Side-chain substitutions in a minibinder against a short-chain dehydrogenase

The target was a short-chain dehydrogenase from Bacteroidota, possibly a single domain of the enzyme.

Target sequence: MDVLIANAGVGHFASIENITAEQWKETIDTNLTGVFNSVKAGIDALKKTKGYIITIASLAGTNFFKDGSAYNASKFGLVGFSQAIMLDLRQYGIKVTTIMPGSVASHFNDHTPSDADAWKIQPEDIGEVVEDLLKMNPRALPSKVEIRPTIPGK

The site comprised the target's N-terminal strand, the loop following it, and neighbouring helices and loops. The starting binder, 67 residues long, met it with two strands, a helix and a C-terminal tail.

Starting binder: MQTFEYGGIEIEVPFFKVKGRVSSFLIKASKIEKDADRDLFIRLTKKALILSIKAFANNEDSITLTD

Backbone model:
């Protein structure tokens, strides 16, 4: 069984008055079109192995916020795209799950998350979700999985 | 695109690239014949996912998403 993980995200957060066409295009091209291209490139291999597509969307694909026009559009679009292809591809035994995490603790710049980031979703938490998805009896499909902090920080 | 193989499991990274950033990877299981091979596949998939998420620790600085 082949597994395609589509995990990409770029965020530009600004009022509709201030977001640029370049920021809009980069957001859509990366977060949405990039996943479409990945699926198209992998689809024949996935058909041969009754594979699994896992897309990493965001809570920004299920809820709206100020300054989020491009990011929300891209992540809502990704959730819709993922669920539509789940319906298209199930006839081949292909599974599709969309994971929608809240903010993930940053490991960029060689920083380990400190106490300030301990309440956030950790990359390992998403790893546990994927492990559980891969272990499930194929009779059932968690098609959308939201994961958020149990207790948000302040 | 790079591929590497471990125990009959092949990983293509990046499978597709947008502006020099890793956007996806494909894990192929060509030789899963027993439960130990399946467990290895799951562990490698989990590890590859975690590393991918860490590499894309982007733009979180300007927003916090809890709901």
């Amino acid at each position: 069984m082949d597994v395609l993980i589509a995990n990409a995200g770029v965020g530009h957060f600004a009022s509709i008055e201030n977001i640029t066409a370049e920021q809009w295009k980069e957001t859509i091209d990366t977060n949405l079109t990039g996943v479409f291209n990945s699926v198209k490139a992998g689809i024949d291999a996935l058909k041969k192995t009754k594979g699994y597509i896992i897309t990493i969307a965001s809570l920004a694909g299920t809820n709206f916020f100020k300054d989020g026009s491009a990011y929300n559009a891209s992540k809502f679009g990704l959730v819709g795209f993922s669920q539509a292809i789940m319906l298209d591809l199930r006839q081949y035994g292909i599974k599709v799950t969309t994971i929608m995490p809240g903010s993930v603790a940053s490991h960029f710049n060689d920083h380990t998350p400190s106490d300030a980031d301990a309440w956030k979703i950790q990359p390992e938490d998403i790893g546990e979700v994927v492990e559980d998805l891969l272990k499930m009896n194929p009779r059932a499909l968690p098609s959308k999985v939201e994961i958020r902090p149990t207790i948000p920080g302040k | 695109m790079q591929t590497f193989e471990y125990g009959g499991i092949e990983i293509e990274v990046p499978f597709f690239k947008v502006k020099g950033r890793v956007s996806s990877f494909l894990i192929k299981a060509s030789k899963i014949e027993k439960d130990a091979d399946r467990d290895l596949f799951i562990r490698l998939t989990k590890k590859a996912l975690i590393l991918s998420i860490k590499a894309f620790a982007n733009n979180e600085d300007s927003i916090t998403l809890t709901d």

All structures and effects on binding described here were computed, and none was measured. Each candidate was made from, and compared with, the best design so far, called the reference. Substitutions always refer to the binder, and target residues are identified as such.

1. In Val22Leu/Arg38Glu/Ile42Phe, the original valine grazed the target, the arginine hydrogen-bonded to the backbone of target Leu134, and the isoleucine lay against target Glu131, Leu134 and Lys135. The substitutions were predicted to compromise affinity. Leu22 and Glu38 made no lasting contact, and Phe42 lost target Glu131. Weaker anchoring of the binder helix may have been responsible.

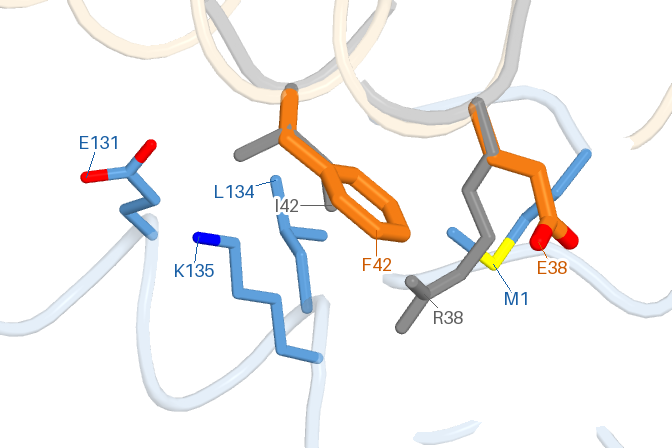
Ile42Phe and Arg38Glu near target Glu131, Leu134 and Lys135, with old side chains gray, new ones orange and target residues blue. Only one of the repeated predictions is pictured each time, with dashes for its possible hydrogen bonds; the description keeps to bonds found in a majority of the models.

2. Lys28Ala/Phe56Ile/Thr66Glu replaced a strand lysine against target Asp2, a helix phenylalanine grazing target Asn7, and a tail threonine on target Trp119 and Pro152. This form performed far better in the model and became the reference. Ala28 met target Met1, Ile56 fitted against target Asn7 and Gly9, and Glu66 hydrogen-bonded to target Ser103. The binder also shifted, pairing its Ser23 backbone with target Gly9. The new strand alignment may have helped, although no single substitution could be credited.

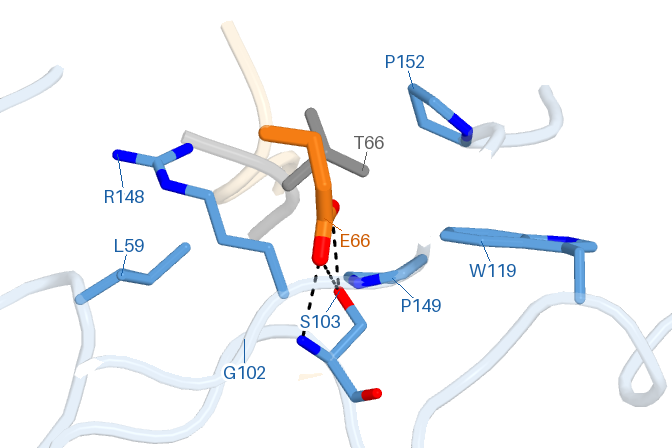
Thr66Glu with target Ser103, Trp119, Pro149 and Pro152.

3. Ser52Gly/Ile56Ser/Asp61Ala altered two helix residues touching target Asn7 and a loop aspartate salt-bridged to target Lys120. As modelled, it greatly impaired binding. Ser56 hydrogen-bonded to target Asn7, but Gly52 and Ala61 made only glancing contacts. The lost salt bridge and glycine's tendency to loosen helices were both plausible causes.

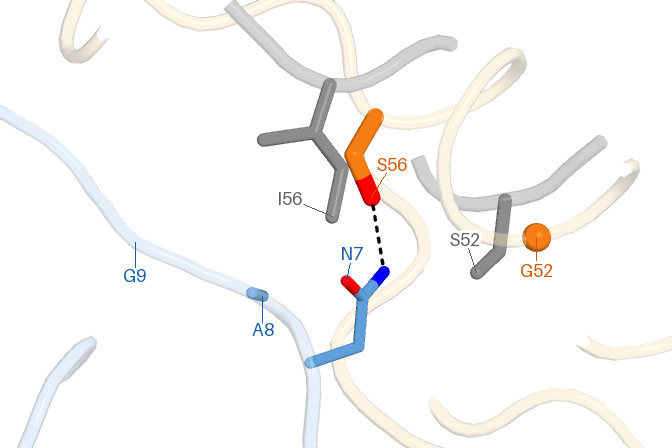
Ile56Ser and Ser52Gly beside target Asn7, Ala8 and Gly9.

4. Gly7Lys/Ile56Lys/Ser62Thr/Glu66Thr changed two largely unengaged loop residues, the isoleucine on target Asn7 and Gly9, and the glutamate bonded to target Ser103. The substitutions spared predicted affinity, and the reference was retained. In a shifted pose, Lys56 hydrogen-bonded to the backbone of target Gly9 and Thr66 disengaged, suggesting that the glutamate's contacts were dispensable.

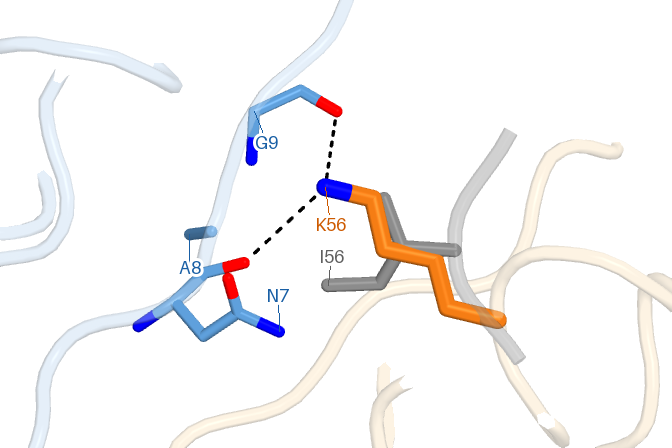
Ile56Lys beside target Asn7, Ala8 and Gly9.

5. Before Ile27Arg/Ile53Thr/Leu65Phe/Glu66Asn, Ile27 paired with target Ile5, Ile53 covered target Pro123 and Ile126, and the tail residues lay around target Gly102 and Ser103. The candidate was predicted to perform far worse than the reference. Arg27 lost the backbone pairing, Thr53 traded target Ile126 for a hydrogen bond to target Asn7, and Asn66 nearly detached, while Phe65 kept its neighbours. Making two hydrophobic interface positions polar was probably costly.

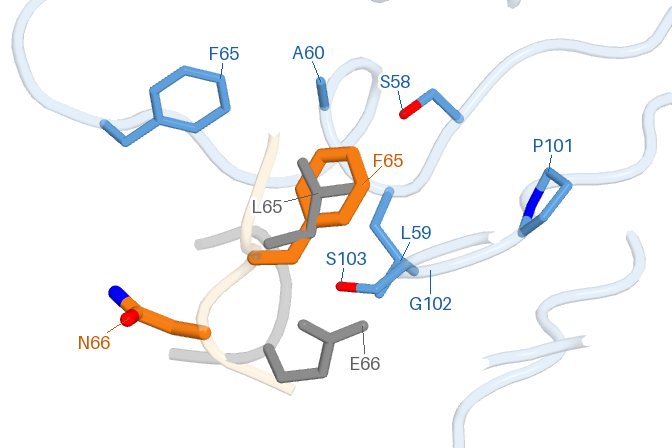
Leu65Phe and Glu66Asn with target Leu59, Ala60, Phe65, Gly102 and Ser103.

6. Leu26Val/Thr45Val changed a strand leucine resting on target Leu4, Ala6 and Ser38, and a helix threonine on target Leu134. In the model it appeared to enhance binding, and it became the reference. Val26 touched the target only lightly, Val45 stayed on target Leu134, and binder Lys54 gained target Phe108 and His111. Valine suits strands and matches a leucine neighbour better than polar threonine does, so either substitution may have helped.

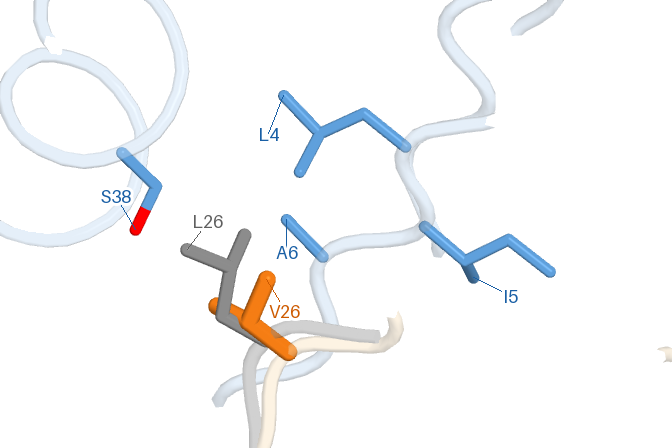
Leu26Val with target Leu4, Ile5, Ala6 and Ser38.

7. Of the residues changed in Pro14Tyr/Val45Ile/Leu51Asn/Glu66Ser, only Val45, on target Leu134, had a firm contact in the reference. The substitutions boosted predicted affinity and were carried forward. Ile45 reached target Val3 as well as Leu134, whereas the other three made no persistent contact. Fuller hydrophobic packing was a likely contributor, though effects on the binder's own fold could not be excluded.

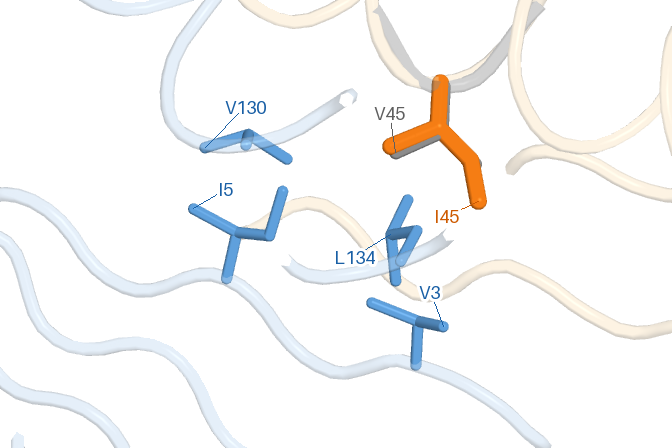
Val45Ile among target Val3, Ile5, Val130 and Leu134.

8. Lys19His/Phe25Gln/Lys46Arg/Asn58Trp replaced lysines salt-bridged to target Glu26 and Glu131, a phenylalanine paired with target Asn7, and an asparagine grazing target Phe108. Its computed performance fell far below the reference. The pose shifted, with Gln25 and Arg46 keeping their partners, Trp58 meeting target Gly9, and His19 forming a hydrogen bond in place of the salt bridge. Losing the charge at 19 or the aromatic ring at 25 may have mattered.

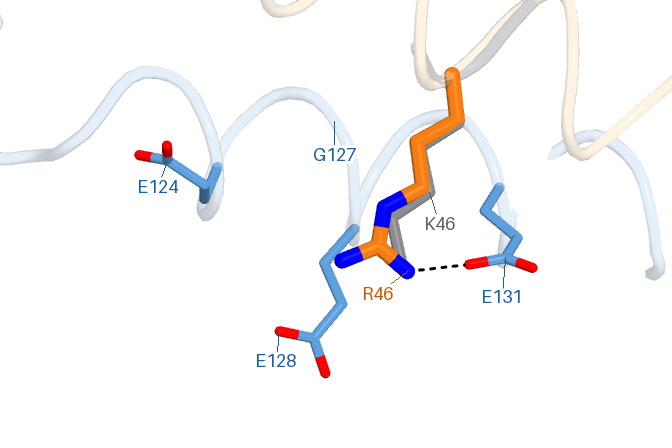
Lys46Arg with target Gly127 and Glu131.

9. Ser30Arg/Phe41Ala removed a serine bonded to the backbone of target Met1 and a ring lying on target Asp2 and Val3. Modelled binding appeared unaffected, and the reference stood. Both new residues merely brushed the target's N-terminus, suggesting that these peripheral contacts contributed little.

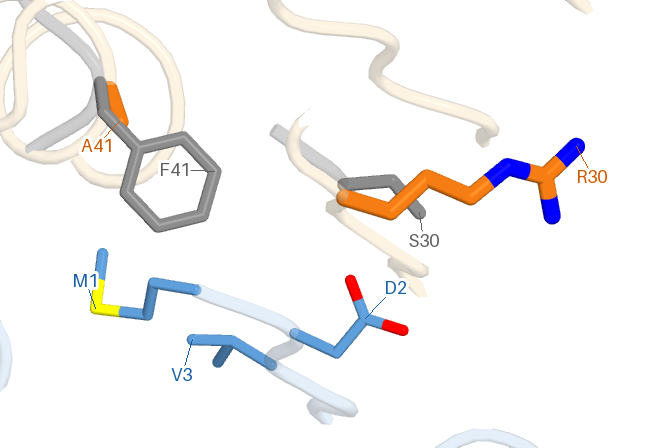
Ser30Arg and Phe41Ala near target Met1, Asp2 and Val3.

10. Lys17Arg/Ile53Leu changed a strand lysine with no regular partner and the helix isoleucine on target Pro123 and Ile126. The pair spared predicted affinity and was not adopted. Arg17 remained free and Leu53 kept both contacts, presumably because leucine offers similar hydrophobic bulk.

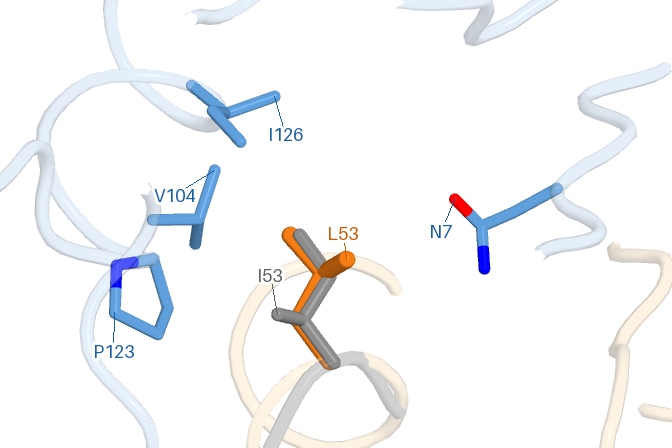
Ile53Leu with target Pro123 and Ile126.

11. Lys19Gln/Phe25Leu/Val26Ile/Ile27Arg altered the lysine bridged to target Glu26 and three strand residues running alongside target Ile5 to Asn7. This form was predicted to perform far worse than the reference. Gln19 lost the salt bridge, and the strand slipped by one residue, so that Ile26 paired with target Ile5 while Leu25 and Arg27 met target Leu4. The original alignment may have been unable to accommodate a charge at 27.

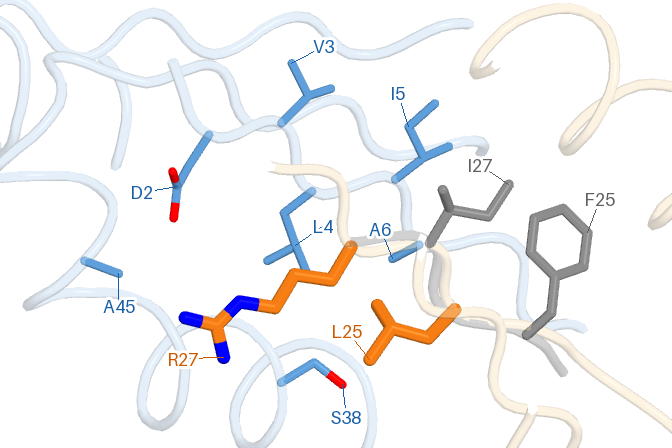
Phe25Leu and Ile27Arg with target Leu4, Ile5, Ala6 and Ser38.

12. Ser23Asn/Ile27Ser changed strand residues whose backbones paired with target Gly9 and Ile5, respectively. As modelled, it severely impaired binding. Asn23 still hydrogen-bonded to target Gly9, but Ser27 moved to target Met1, and binder Phe25 lost its pairing with target Asn7. A hydrophobic side chain at 27 may have been needed to hold the strand in register.

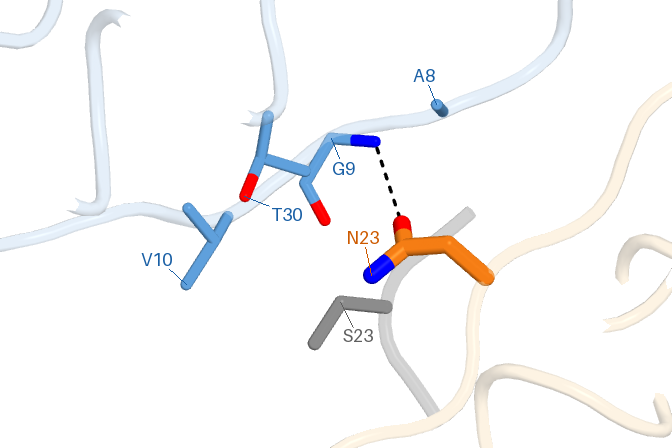
Ser23Asn with target Ala8, Gly9, Val10 and Thr30.

13. Before Ala28Tyr/Ile32Lys/Ile53Arg/Ile56Met, Ala28 touched target Met1, Ile32 was free, Ile53 covered target Pro123 and Ile126, and Ile56 grazed target Asn7. Predicted affinity was spared, leaving the reference in place. Tyr28 added target Leu4 and Ser38, while Arg53 kept its packing and hydrogen-bonded to target Asn7. Arginine's long aliphatic stem probably stood in for isoleucine, as the shorter threonine had not.

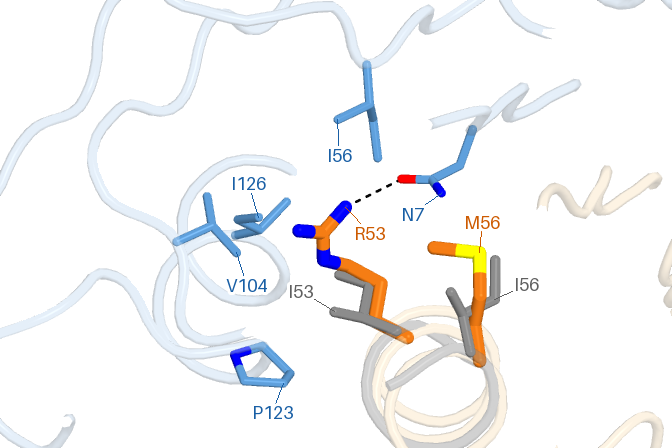
Ile53Arg and Ile56Met with target Asn7, Pro123 and Ile126.

14. Ser24Ala/Ile42Val/Ile50Val trimmed a serine on target Ala8 and two isoleucines along the target helix spanning Pro123 to Lys135. The candidate was computed to be on a par with the reference and was not kept. Ala24 held its contact, while Val42 lost only target Lys135 and Val50 only target Gly127. The remaining hydrophobic packing apparently sufficed.

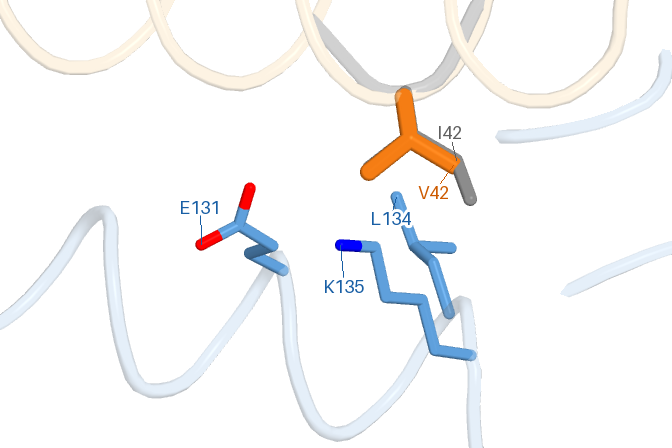
Ile42Val with target Glu131, Leu134 and Lys135.

15. Ile27Leu/Ala28Leu/Arg38Leu replaced strand residues at target Ile5 and Met1, and an arginine bonded to the backbones of target Leu134 and Lys135. It appeared to leave modelled binding unaffected, so the reference remained. Leu27 preserved the strand pairing, Leu28 added target Leu4, and Leu38 disengaged. Position 27 thus seemed to accept another aliphatic residue, and the arginine's bonds seemed inessential.

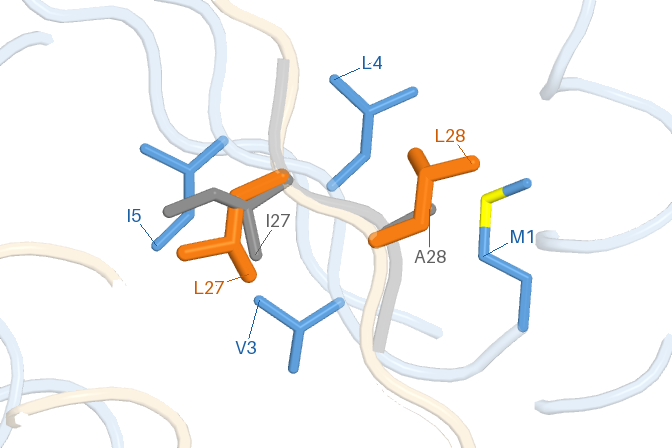
Ile27Leu and Ala28Leu along target Met1, Val3, Leu4 and Ile5.

16. Val26Lys/Ile45Ala changed the valine lightly touching the target strand and the isoleucine on target Val3 and Leu134. The pair sharply compromised predicted affinity. The binder moved, Lys26 formed a salt bridge with target Asp2, Ala45 scarcely reached the target, and binder Lys19 lost target Glu26. The new charge pair apparently could not offset the displacement and lost packing.

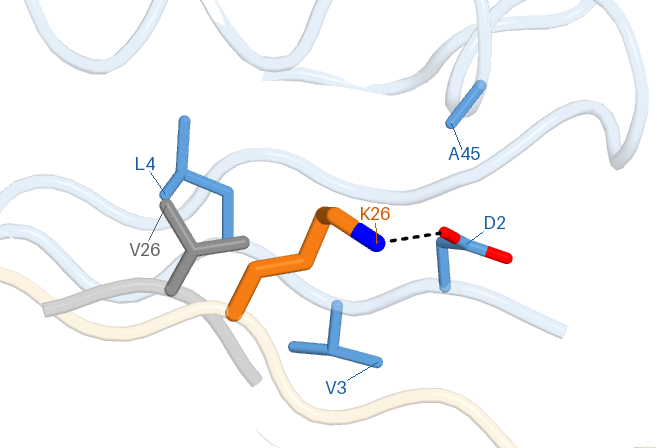
Val26Lys near target Asp2 and Leu4, with the old binder laid onto the new pose.

17. Val26Phe/Asn58Phe replaced the same valine and the asparagine at the edge of target Phe108. In the prediction, this form performed far worse than the reference. Phe26 lay against target Asp2, Leu4, Ala45 and Leu46 in a shifted pose, Phe58 found no partner, and binder Val18 and Lys19 left target Glu26. The ring at 26 may have been too bulky for the previous alignment.

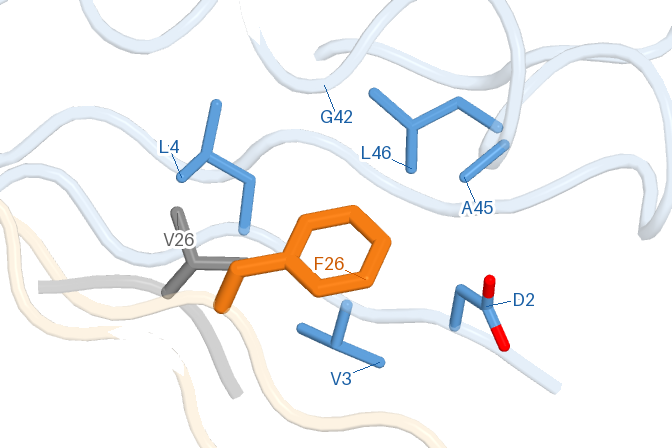
Val26Phe near target Asp2, Leu4, Ala45 and Leu46, with the old binder laid onto the new pose.

18. Val18His/Lys19Arg/Arg38Gln altered two residues on target Glu26 and the arginine bonded to target Leu134 and Lys135. Modelled binding appeared unchanged, and the reference was kept. His18 hydrogen-bonded to target Glu26, Arg19 formed a salt bridge with target Glu22, and Gln38 made little contact. One acidic partner could evidently replace another on this target helix.

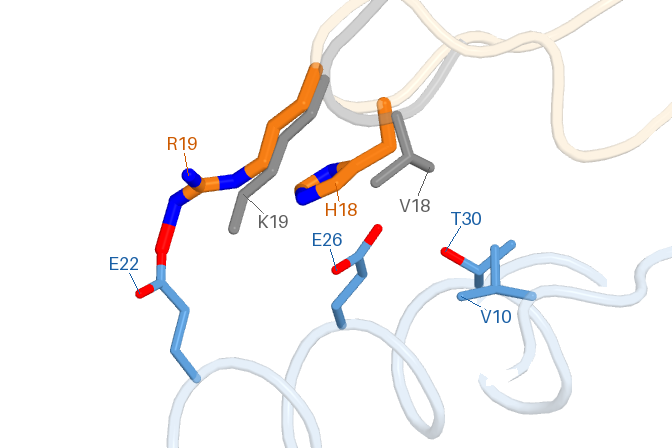
Val18His and Lys19Arg with target Val10, Glu22, Glu26 and Thr30.

19. Phe25Pro/Ile45Leu/Ile50Thr changed the phenylalanine paired with target Asn7, the isoleucine on target Val3 and Leu134, and the isoleucine on target Pro123, Glu124 and Gly127. The substitutions were predicted to compromise affinity. Pro25 kept a backbone bond to target Asn7, Leu45 exchanged target Leu134 for Ile5, and Thr50 lost target Gly127. Binder Ser23 also lost its pairing, perhaps because proline, which lacks an amide hydrogen, distorted the strand.

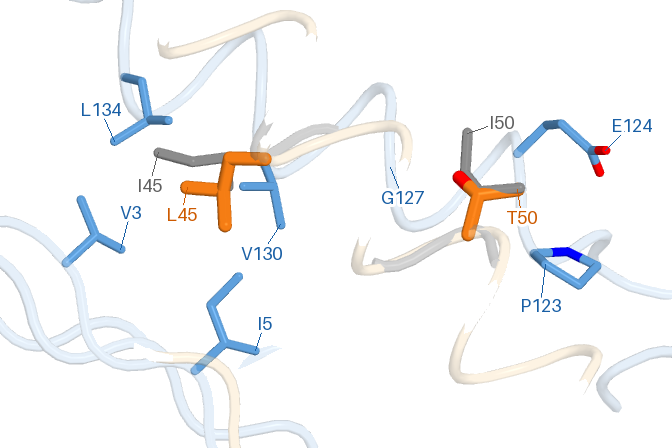
Ile45Leu and Ile50Thr with target Val3, Ile5, Pro123, Glu124, Gly127 and Leu134.

The best design was candidate 7, predicted to bind far better than the starting binder. It accumulated the changes from candidates 2, 6 and 7, amounting to Pro14Tyr/Leu26Val/Lys28Ala/Thr45Ile/Leu51Asn/Phe56Ile/Thr66Ser.

Final binder: MQTFEYGGIEIEVYFFKVKGRVSSFVIAASKIEKDADRDLFIRLIKKALINSIKAIANNEDSITLSD

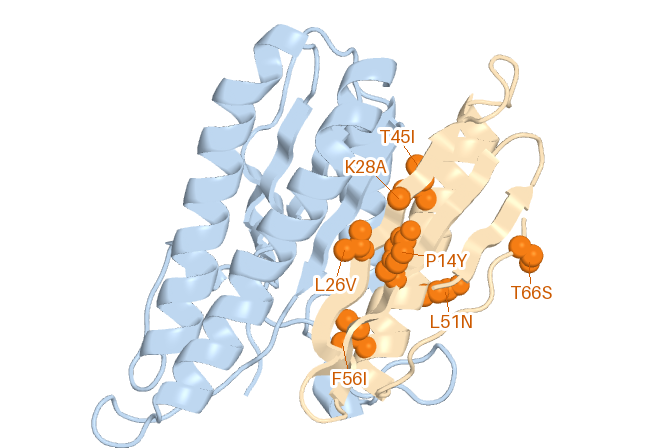
The final complex, with the target pale blue, the binder pale orange and side chains that differ from the start as orange spheres.

The predictions favored a binder strand paired with the target's N-terminal segment, with binder Ser23, Phe25 and Ile27 bonded through their backbones to target Gly9, Asn7 and Ile5. The preferred side chains were phenylalanine at 25, a compact valine at 26, and isoleucine or leucine at 27. On the binder helix, they favored a hydrophobic face at 42, 45, 49, 50 and 53 against target Pro123 to Lys135, with isoleucine at 45 spanning target Val3 and Leu134. Position 53 also accepted leucine or arginine. Around this core, binder Lys19, Lys46 and Lys54 met target Glu26, Glu131 and Glu124, while positions 30, 38, 41 and 66 tolerated change.

Because substitutions were always combined, individual preferences remained inferences. With that qualification, the predictions argued against polar residues at 27, lysine or phenylalanine at 26, replacement of Phe25, loss of the positive charge at 19, alanine at 45 and glycine at 52.